# Side-chain replacements in a minibinder against shikimate kinase

A tryptophan on a β-strand was the most distinctive residue of this site on *Thermoflavifilum* shikimate kinase. Around it lay helices, loops and the end of the target chain. The binder was a 64-residue protein with two helices.

Target sequence: MNMRVFLWGFMGSGKTFLGKALANALQIPFYDLDAEIEAATGKTIATLFAEKGESCFRALETDTLHTFQYKPTFILACGGGTPCHADNASWMKQQGITVWLNPPVEVLVRRLLPEKQHRPLLAQVPDAQLETVIREKLAQRTLYYSQAHLIIQEEHIDIPAFKNQLLLMARSYTASNPHP

Starting binder: MEDLTDEELEELARHLRRQMEFLRYEWKNTGGDRRFSELYKPVAERLRRLREEQERRRRRRRRR

Structure prediction before any mutation:
Amino acid sequence: MNMRVFLWGFMGSGKTFLGKALANALQIPFYDLDAEIEAATGKTIATLFAEKGESCFRALETDTLHTFQYKPTFILACGGGTPCHADNASWMKQQGITVWLNPPVEVLVRRLLPEKQHRPLLAQVPDAQLETVIREKLAQRTLYYSQAHLIIQEEHIDIPAFKNQLLLMARSYTASNPHP
Amino acid sequence: MEDLTDEELEELARHLRRQMEFLRYEWKNTGGDRRFSELYKPVAERLRRLREEQERRRRRRRRR
């Protein structure tokens, strides 16, 4: 049975940490889309934005995302903006199970505050304004993330329970899978 | 749905209901943005079909 899982969520939502834990529990490969883009281009995400701009980066992101149609099983941690551009959300929903990791904003703030300086979108935001900025950016993305098949709002996720939820969702959604 | 146990059907129903509640909440908070109601409709339809299967199973047990 093919198991393709796309993890969506704002930065700090735990996509990589949870994705690796889930992949280990399911014994399937884990991928990070930003890492895949960097491997394909030989450049960091920050460098790609600086040199080629957002429009070009988003095209590379979509092209790299589409290479996953050739992989039968995976957990893919997507960039925070990935579902918000082109037809990426719709495309991922046709390819597998999409999951929005949406912990409380207070959790995002707590996780992002010590790392703020390493994130270009947040580095120039004063600490006192971080929560407001996160709420504003998340609000802009909420419609896109809401397209996900499954929305997880807990801060601490029980991996066995999450695995079972995914297996049930996969069985309920992939009945019309066109693969041989 | 035919392969799911009664317990699995109820667990899936619980998840779909939580998702519907979330989407209704977002619809209210955006002043009725129709795009949230469009996301709500397919989830509601899946729950409706799931409940029909649960009812079908209950009717089969009563006939026996």

All structures and binding effects described here were computed, and none was measured. Each design was built on and compared with the best one so far, called the parent. Replacements always refer to the binder.

## Design 1: Arg35Leu

Arg35, in the binder's second helix, rested against target Leu143. Replacing it with leucine was predicted to destabilize the complex severely, and the parent was kept. No reliable binding arrangement emerged. Leucine might seem a natural partner for another leucine, but arginine's reach or charge may have mattered more.

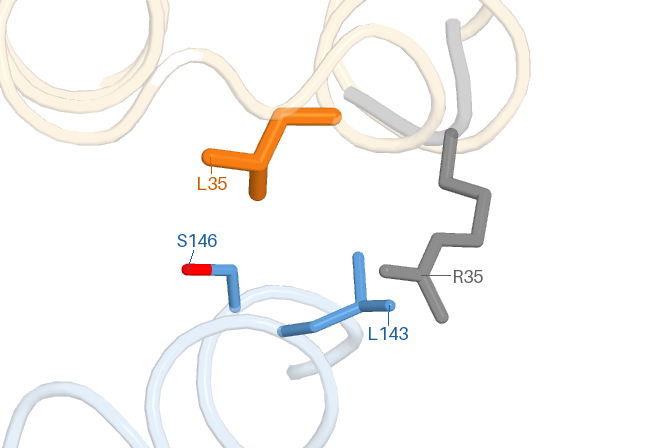
Arg35Leu near target Leu143 and Ser146, with the old side chain gray, the new one orange and target residues blue. Here and below, any dashes link polar atoms that lie close in one sampled model; the description keeps to bonds found in a majority of the models.

## Design 2: Gln19His and Arg46Val

Gln19, in the first helix, hydrogen-bonded to the backbone of target Ala148. Arg46, in the second, hydrogen-bonded to target Ser172 and lay against Tyr173. The calculation disfavored the pair. His19 leaned on target Ile151 without the backbone bond, and Val46 made no lasting contact. Either loss of polar anchoring could have been responsible.

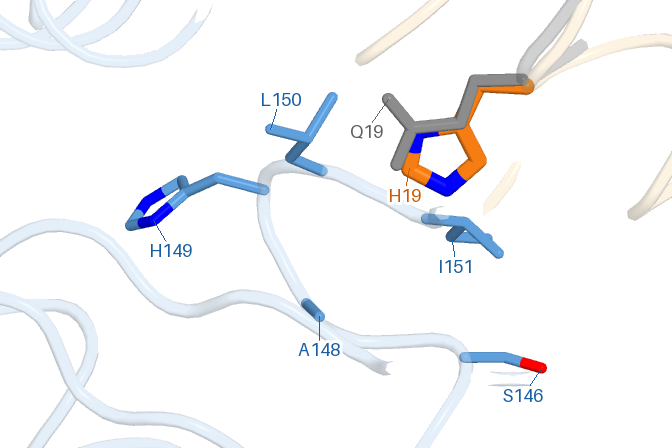
Gln19His beside target Ala148, His149 and Ile151.

## Design 3: Phe22Asp and Arg46Glu

Phe22, in the first helix, lay against target Trp100, Ile151 and Gln153, while Arg46 held target Ser172. Making both acidic was predicted to be strongly deleterious. The binder could not be placed with confidence. A carboxylate suits a largely nonpolar patch poorly, although the charge reversal at position 46 may also have contributed.

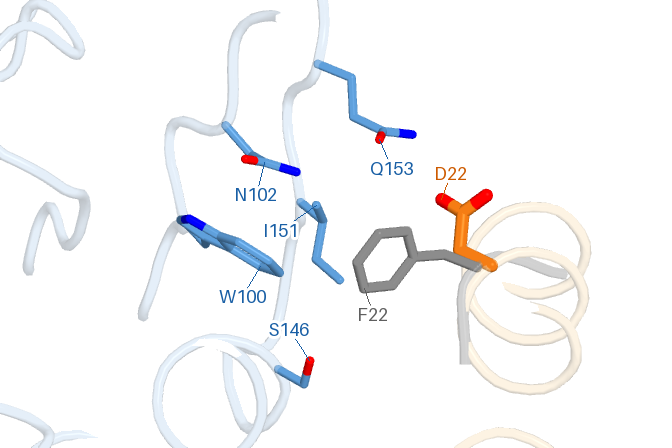
Phe22Asp, overlaid on the parent's pose, near target Trp100, Ile151 and Gln153.

## Design 4: Leu4Asn and Phe36Ala

Leu4, in the binder's opening loop, touched target Leu168 and Arg171. Phe36, in the second helix, covered target Thr142 and Leu143. The modelled interaction became much weaker, with no dependable pose. Both replacements removed nonpolar surface, a plausible cost that could not be assigned to either alone.

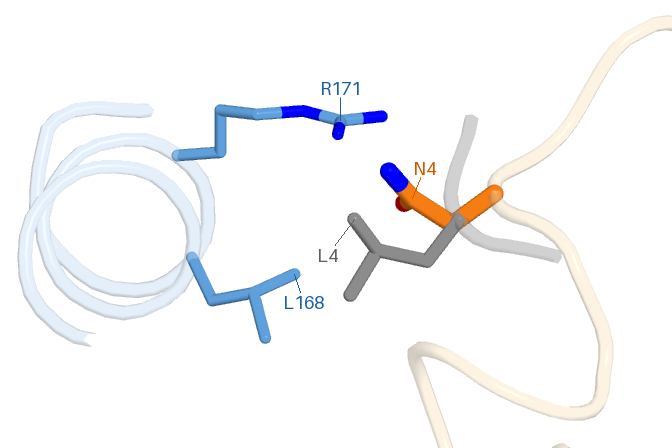
Leu4Asn, superimposed on the parent's pose, beside target Leu168 and Arg171.

## Design 5: Glu26Gln, Leu39Gln and Arg46Asn

Glu26, in the first helix, touched target Thr142. In the second helix, Leu39 sat against target Ser146 and Gln147, and Arg46 bonded to Ser172. Together, the replacements were predicted to destabilize the complex. Gln26 preserved its contact, and Gln39 added hydrogen bonds to target Ser146 and the Leu143 backbone, but Asn46 lost touch with the target. The new bonds perhaps failed to repay that loss or the cost of shedding water.

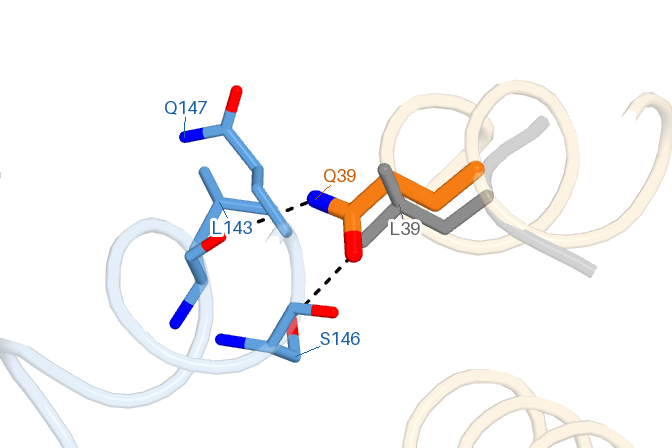
Leu39Gln among target Leu143, Ser146 and Gln147.

## Design 6: Glu11Leu, Phe36Leu and Leu39Lys

Glu11, in the first helix, lay on target Leu168. Phe36 and Leu39 covered the target helix carrying Thr142, Leu143, Ser146 and Gln147. This combination was heavily disfavored by the calculation, and its placement was uncertain. Losing an aromatic ring and bringing a charge into the neighboring packing were both possible causes, as was the change at position 11.

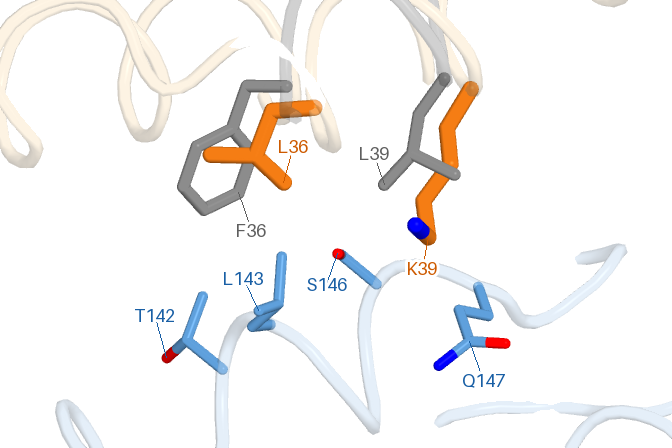
Leu39Lys and Phe36Leu facing target Thr142, Leu143, Ser146 and Gln147.

## Design 7: Gln19Phe and Glu26Ser

In the parent, Gln19 bonded to the backbone of target Ala148, and Glu26 reached target Thr142. The pair was predicted to be highly deleterious. No convincing complex was obtained. Phenylalanine's side chain cannot donate the hydrogen bond, and serine may have been too short to fill glutamate's place.

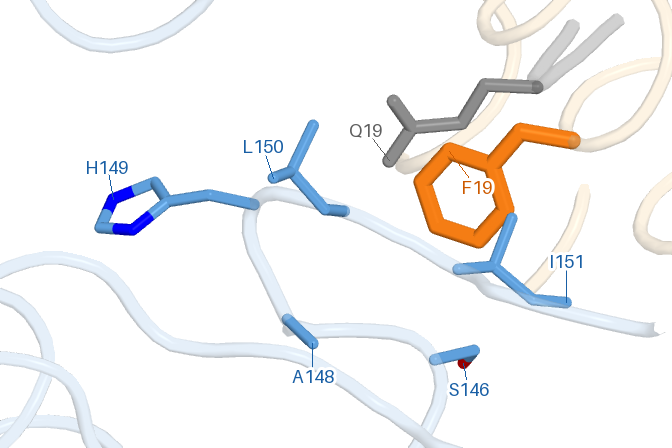
Gln19Phe next to target Ala148, His149 and Ile151.

## Design 8: Phe22Tyr, Leu23Met and Phe36Tyr

Phe22 occupied the patch around target Trp100, its neighbor Leu23 only grazed target Ser146, and Phe36 rested on target Thr142 and Leu143. These conservative replacements greatly weakened the modelled interaction and left the pose unresolved. A hydroxyl at position 22 might have lacked room or a partner, but no contacts were available to identify the cause.

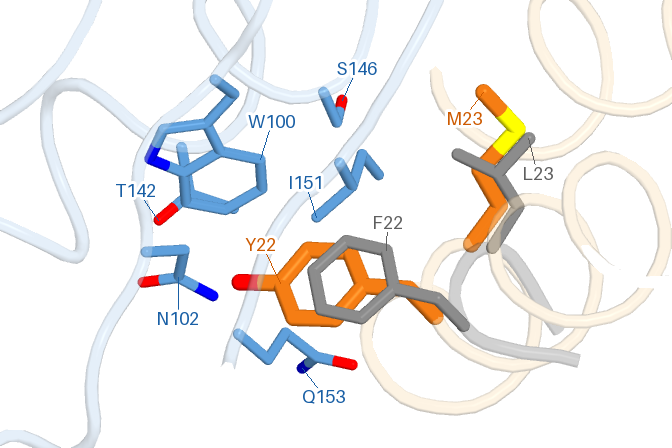
Phe22Tyr and Leu23Met near target Trp100, Ser146 and Ile151.

## Design 9: Gln19Lys

This design changed only Gln19, the binder's link to the backbone of target Ala148. Lysine was predicted to stabilize the complex, and the design became the parent.

Lys19 kept the Ala148 bond and also reached the backbone of Pro180, the target's last residue. Binder Pro42, Val43 and Arg46 now touched that proline, although Arg46 lost its bond to the target Ser172 side chain. A long, positive hydrogen-bond donor may have helped secure the target's tail, outweighing repulsion from nearby target Lys93.

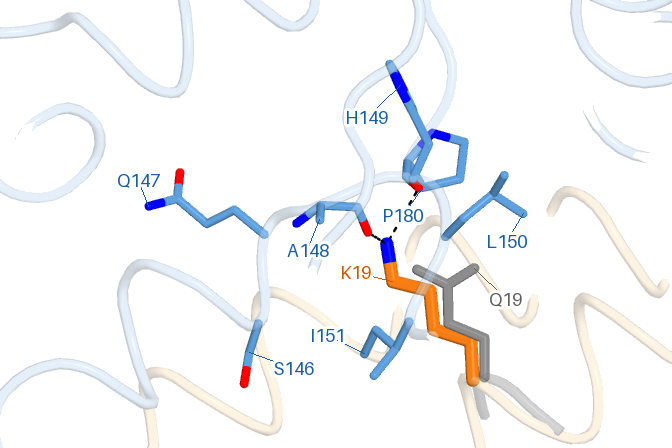
Gln19Lys with target Ala148, His149 and Pro180.

## Design 10: Phe22Leu, Pro42Met and Arg46His

Phe22 contacted target Trp100 and Ile151. Pro42 and Arg46, both in the second helix, met target Pro180, and Arg46 also bonded to the Ser172 backbone. The calculation strongly disfavored the three replacements and gave no trustworthy pose. Leucine may have been a poor substitute for a flat ring, or the other changes may have released the target's tail.

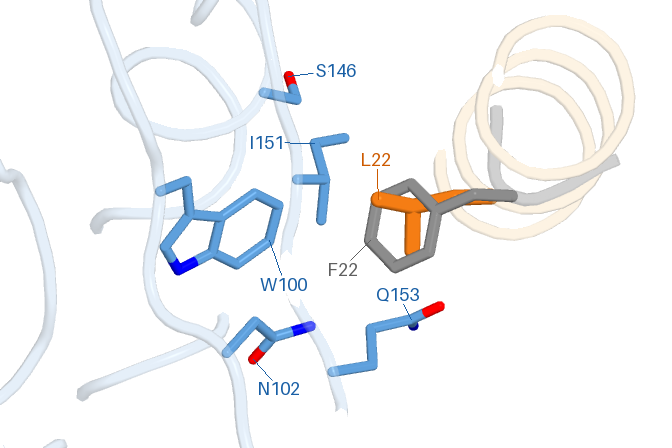
Phe22Leu near target Trp100 and Ile151.

## Design 11: Leu39His and Arg46Val

Leu39 lay against target Ser146 and Gln147, while Arg46 linked the target Ser172 backbone with Pro180. A large destabilization was predicted. His39 hydrogen-bonded to Ser146 and touched Leu143 and Gln147. Val46 kept only the Pro180 contact, and binder Leu4 slipped off target Leu168. As in design 5, a new polar bond at position 39 apparently could not compensate when Arg46 was also removed.

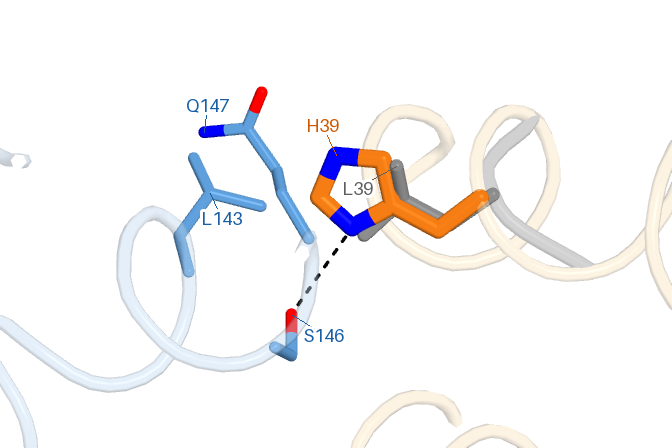
Leu39His beside target Leu143, Ser146 and Gln147.

## Design 12: Glu26Asp

Glu26, which touched target Thr142, was shortened by one methylene group. The modelled interaction became far weaker. Asp26 still touched Thr142, while binder Leu39 lost target Ser146 and binder Lys19 gained target Ile151. These shifts did not explain so large an effect, although aspartate's lower helix propensity may have played a part.

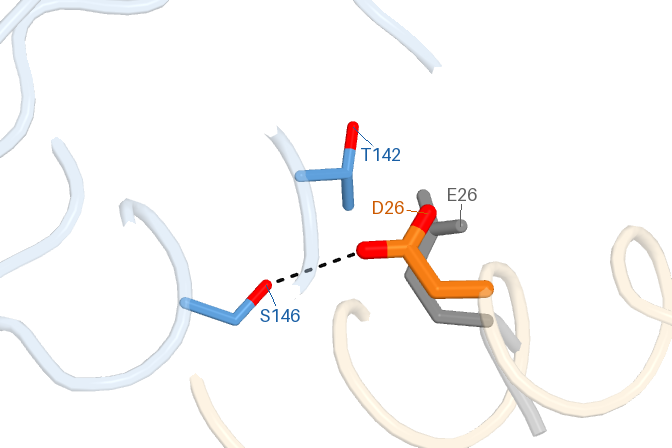
Glu26Asp near target Thr142 and Ser146.

## Design 13: Leu4Phe and Phe36Tyr

In the current parent, Leu4 touched target Leu168, and Phe36 covered target Thr142 and Leu143. The pair was predicted to be beneficial, and both replacements were carried forward.

Phe4 spread across target Leu168, Arg171 and Ser172. Tyr36 gave up Thr142 but stayed on Leu143 and hydrogen-bonded to its backbone. Binder Leu12 gained contact with target Leu168 and Ser172, and Arg46 recovered its bond to the Ser172 side chain. Either broader packing or the added hydroxyl could have helped. Tyr36 had also appeared in design 8, which suggested that the trouble there came from the accompanying replacements or the different parent.

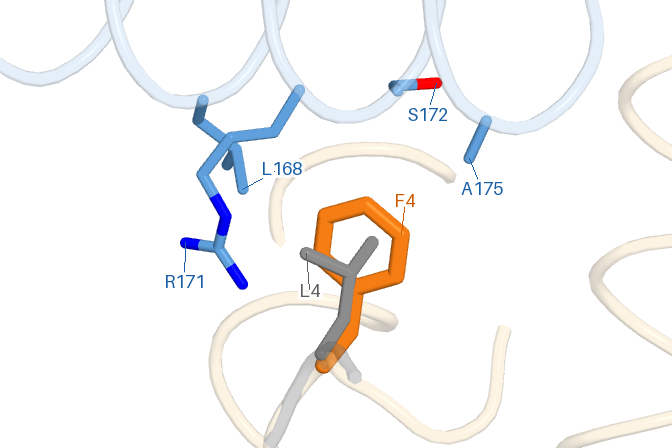
Leu4Phe against target Leu168, Arg171 and Ser172.

## Design 14: Phe4Val, His15Leu and Arg63Ala

Phe4 lay across target Leu168, Arg171 and Ser172. His15, in the first helix, bonded to the backbone of target His149 and touched Leu150 and Met169. Arg63, near the binder's end, had no persistent partner. The calculation favored this design, making it the new parent.

Leu15 nestled against target Leu150 and Gln165, whereas Val4 only brushed the target and Ala63 remained free. Binder Glu11 gained a hydrogen bond to target Gln165. Arg46 moved toward target Asn177 and the Pro178 backbone, while it and Leu12 each lost an interaction with Ser172. A better nonpolar fit at position 15 was plausible, but no design isolated it.

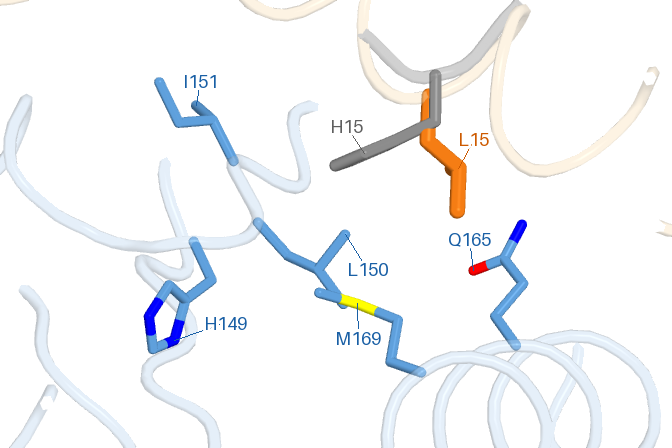
His15Leu among target His149, Leu150, Gln165 and Met169.

## Design 15: Lys19Glu

Lys19 bonded to the backbones of target Ala148 and Pro180, despite lying near the like-charged target Lys93. Reversing its charge was predicted to be severely deleterious, so lysine stayed. Glu19 merely skimmed the target around Ala148. Binder Arg46 lost target Asn177, Pro178 and Pro180 and returned toward Ser172 and Tyr173. Donating hydrogen bonds, which a carboxylate cannot do, probably mattered more than complementing Lys93.

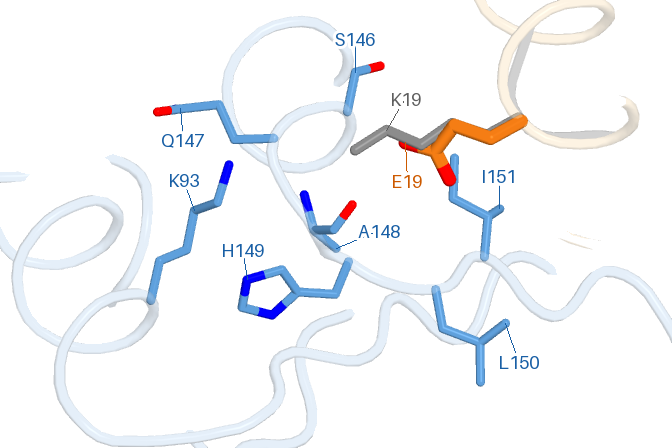
Lys19Glu near target Lys93, Ala148 and His149.

## The resulting complex

Design 14 was the best overall, with a confidently modelled interface and far stronger predicted binding than the start. It carried Leu4Val, His15Leu, Gln19Lys, Phe36Tyr and Arg63Ala.

Final binder: MEDVTDEELEELARLLRRKMEFLRYEWKNTGGDRRYSELYKPVAERLRRLREEQERRRRRRRAR

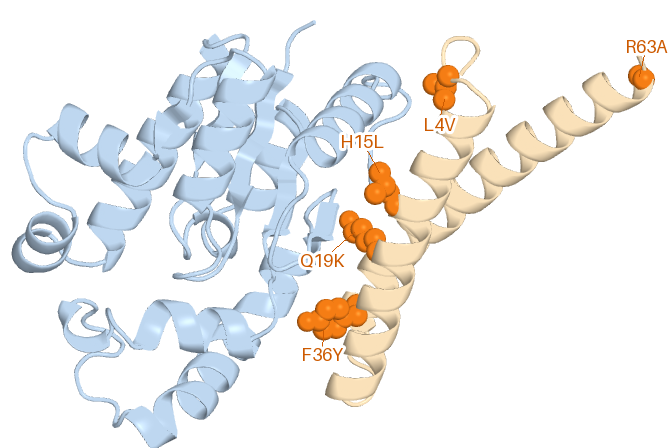
The whole final complex, with the target pale blue, the binder pale orange and side chains that differ from the start as orange spheres.

## What the predictions favored at this site

The clearest preferences came from single replacements. The predictions favored a long, positive donor at binder position 19, reaching the backbones of target Ala148 and Pro180. They also favored glutamate over aspartate at position 26, beside target Thr142, and arginine over leucine at position 35, beside target Leu143.

Combined replacements gave less certain support to Phe22 on target Trp100 and Ile151, an aromatic residue at position 36 on Leu143, Leu39 on Ser146 and Gln147, and Leu15 on Leu150. Arg46 hydrogen-bonded along the target's tail, and every design lacking it was disfavored. Position 4 accepted nonpolar residues of different sizes. Binder Glu8 and Arg18 formed salt bridges with target Arg171 and Glu154, respectively, but were never varied.

The predictions argued against an acid at position 19, shortening residues 26, 35 or 46, and trading the packing of Phe22 or Leu39 for polar groups, even where new hydrogen bonds formed.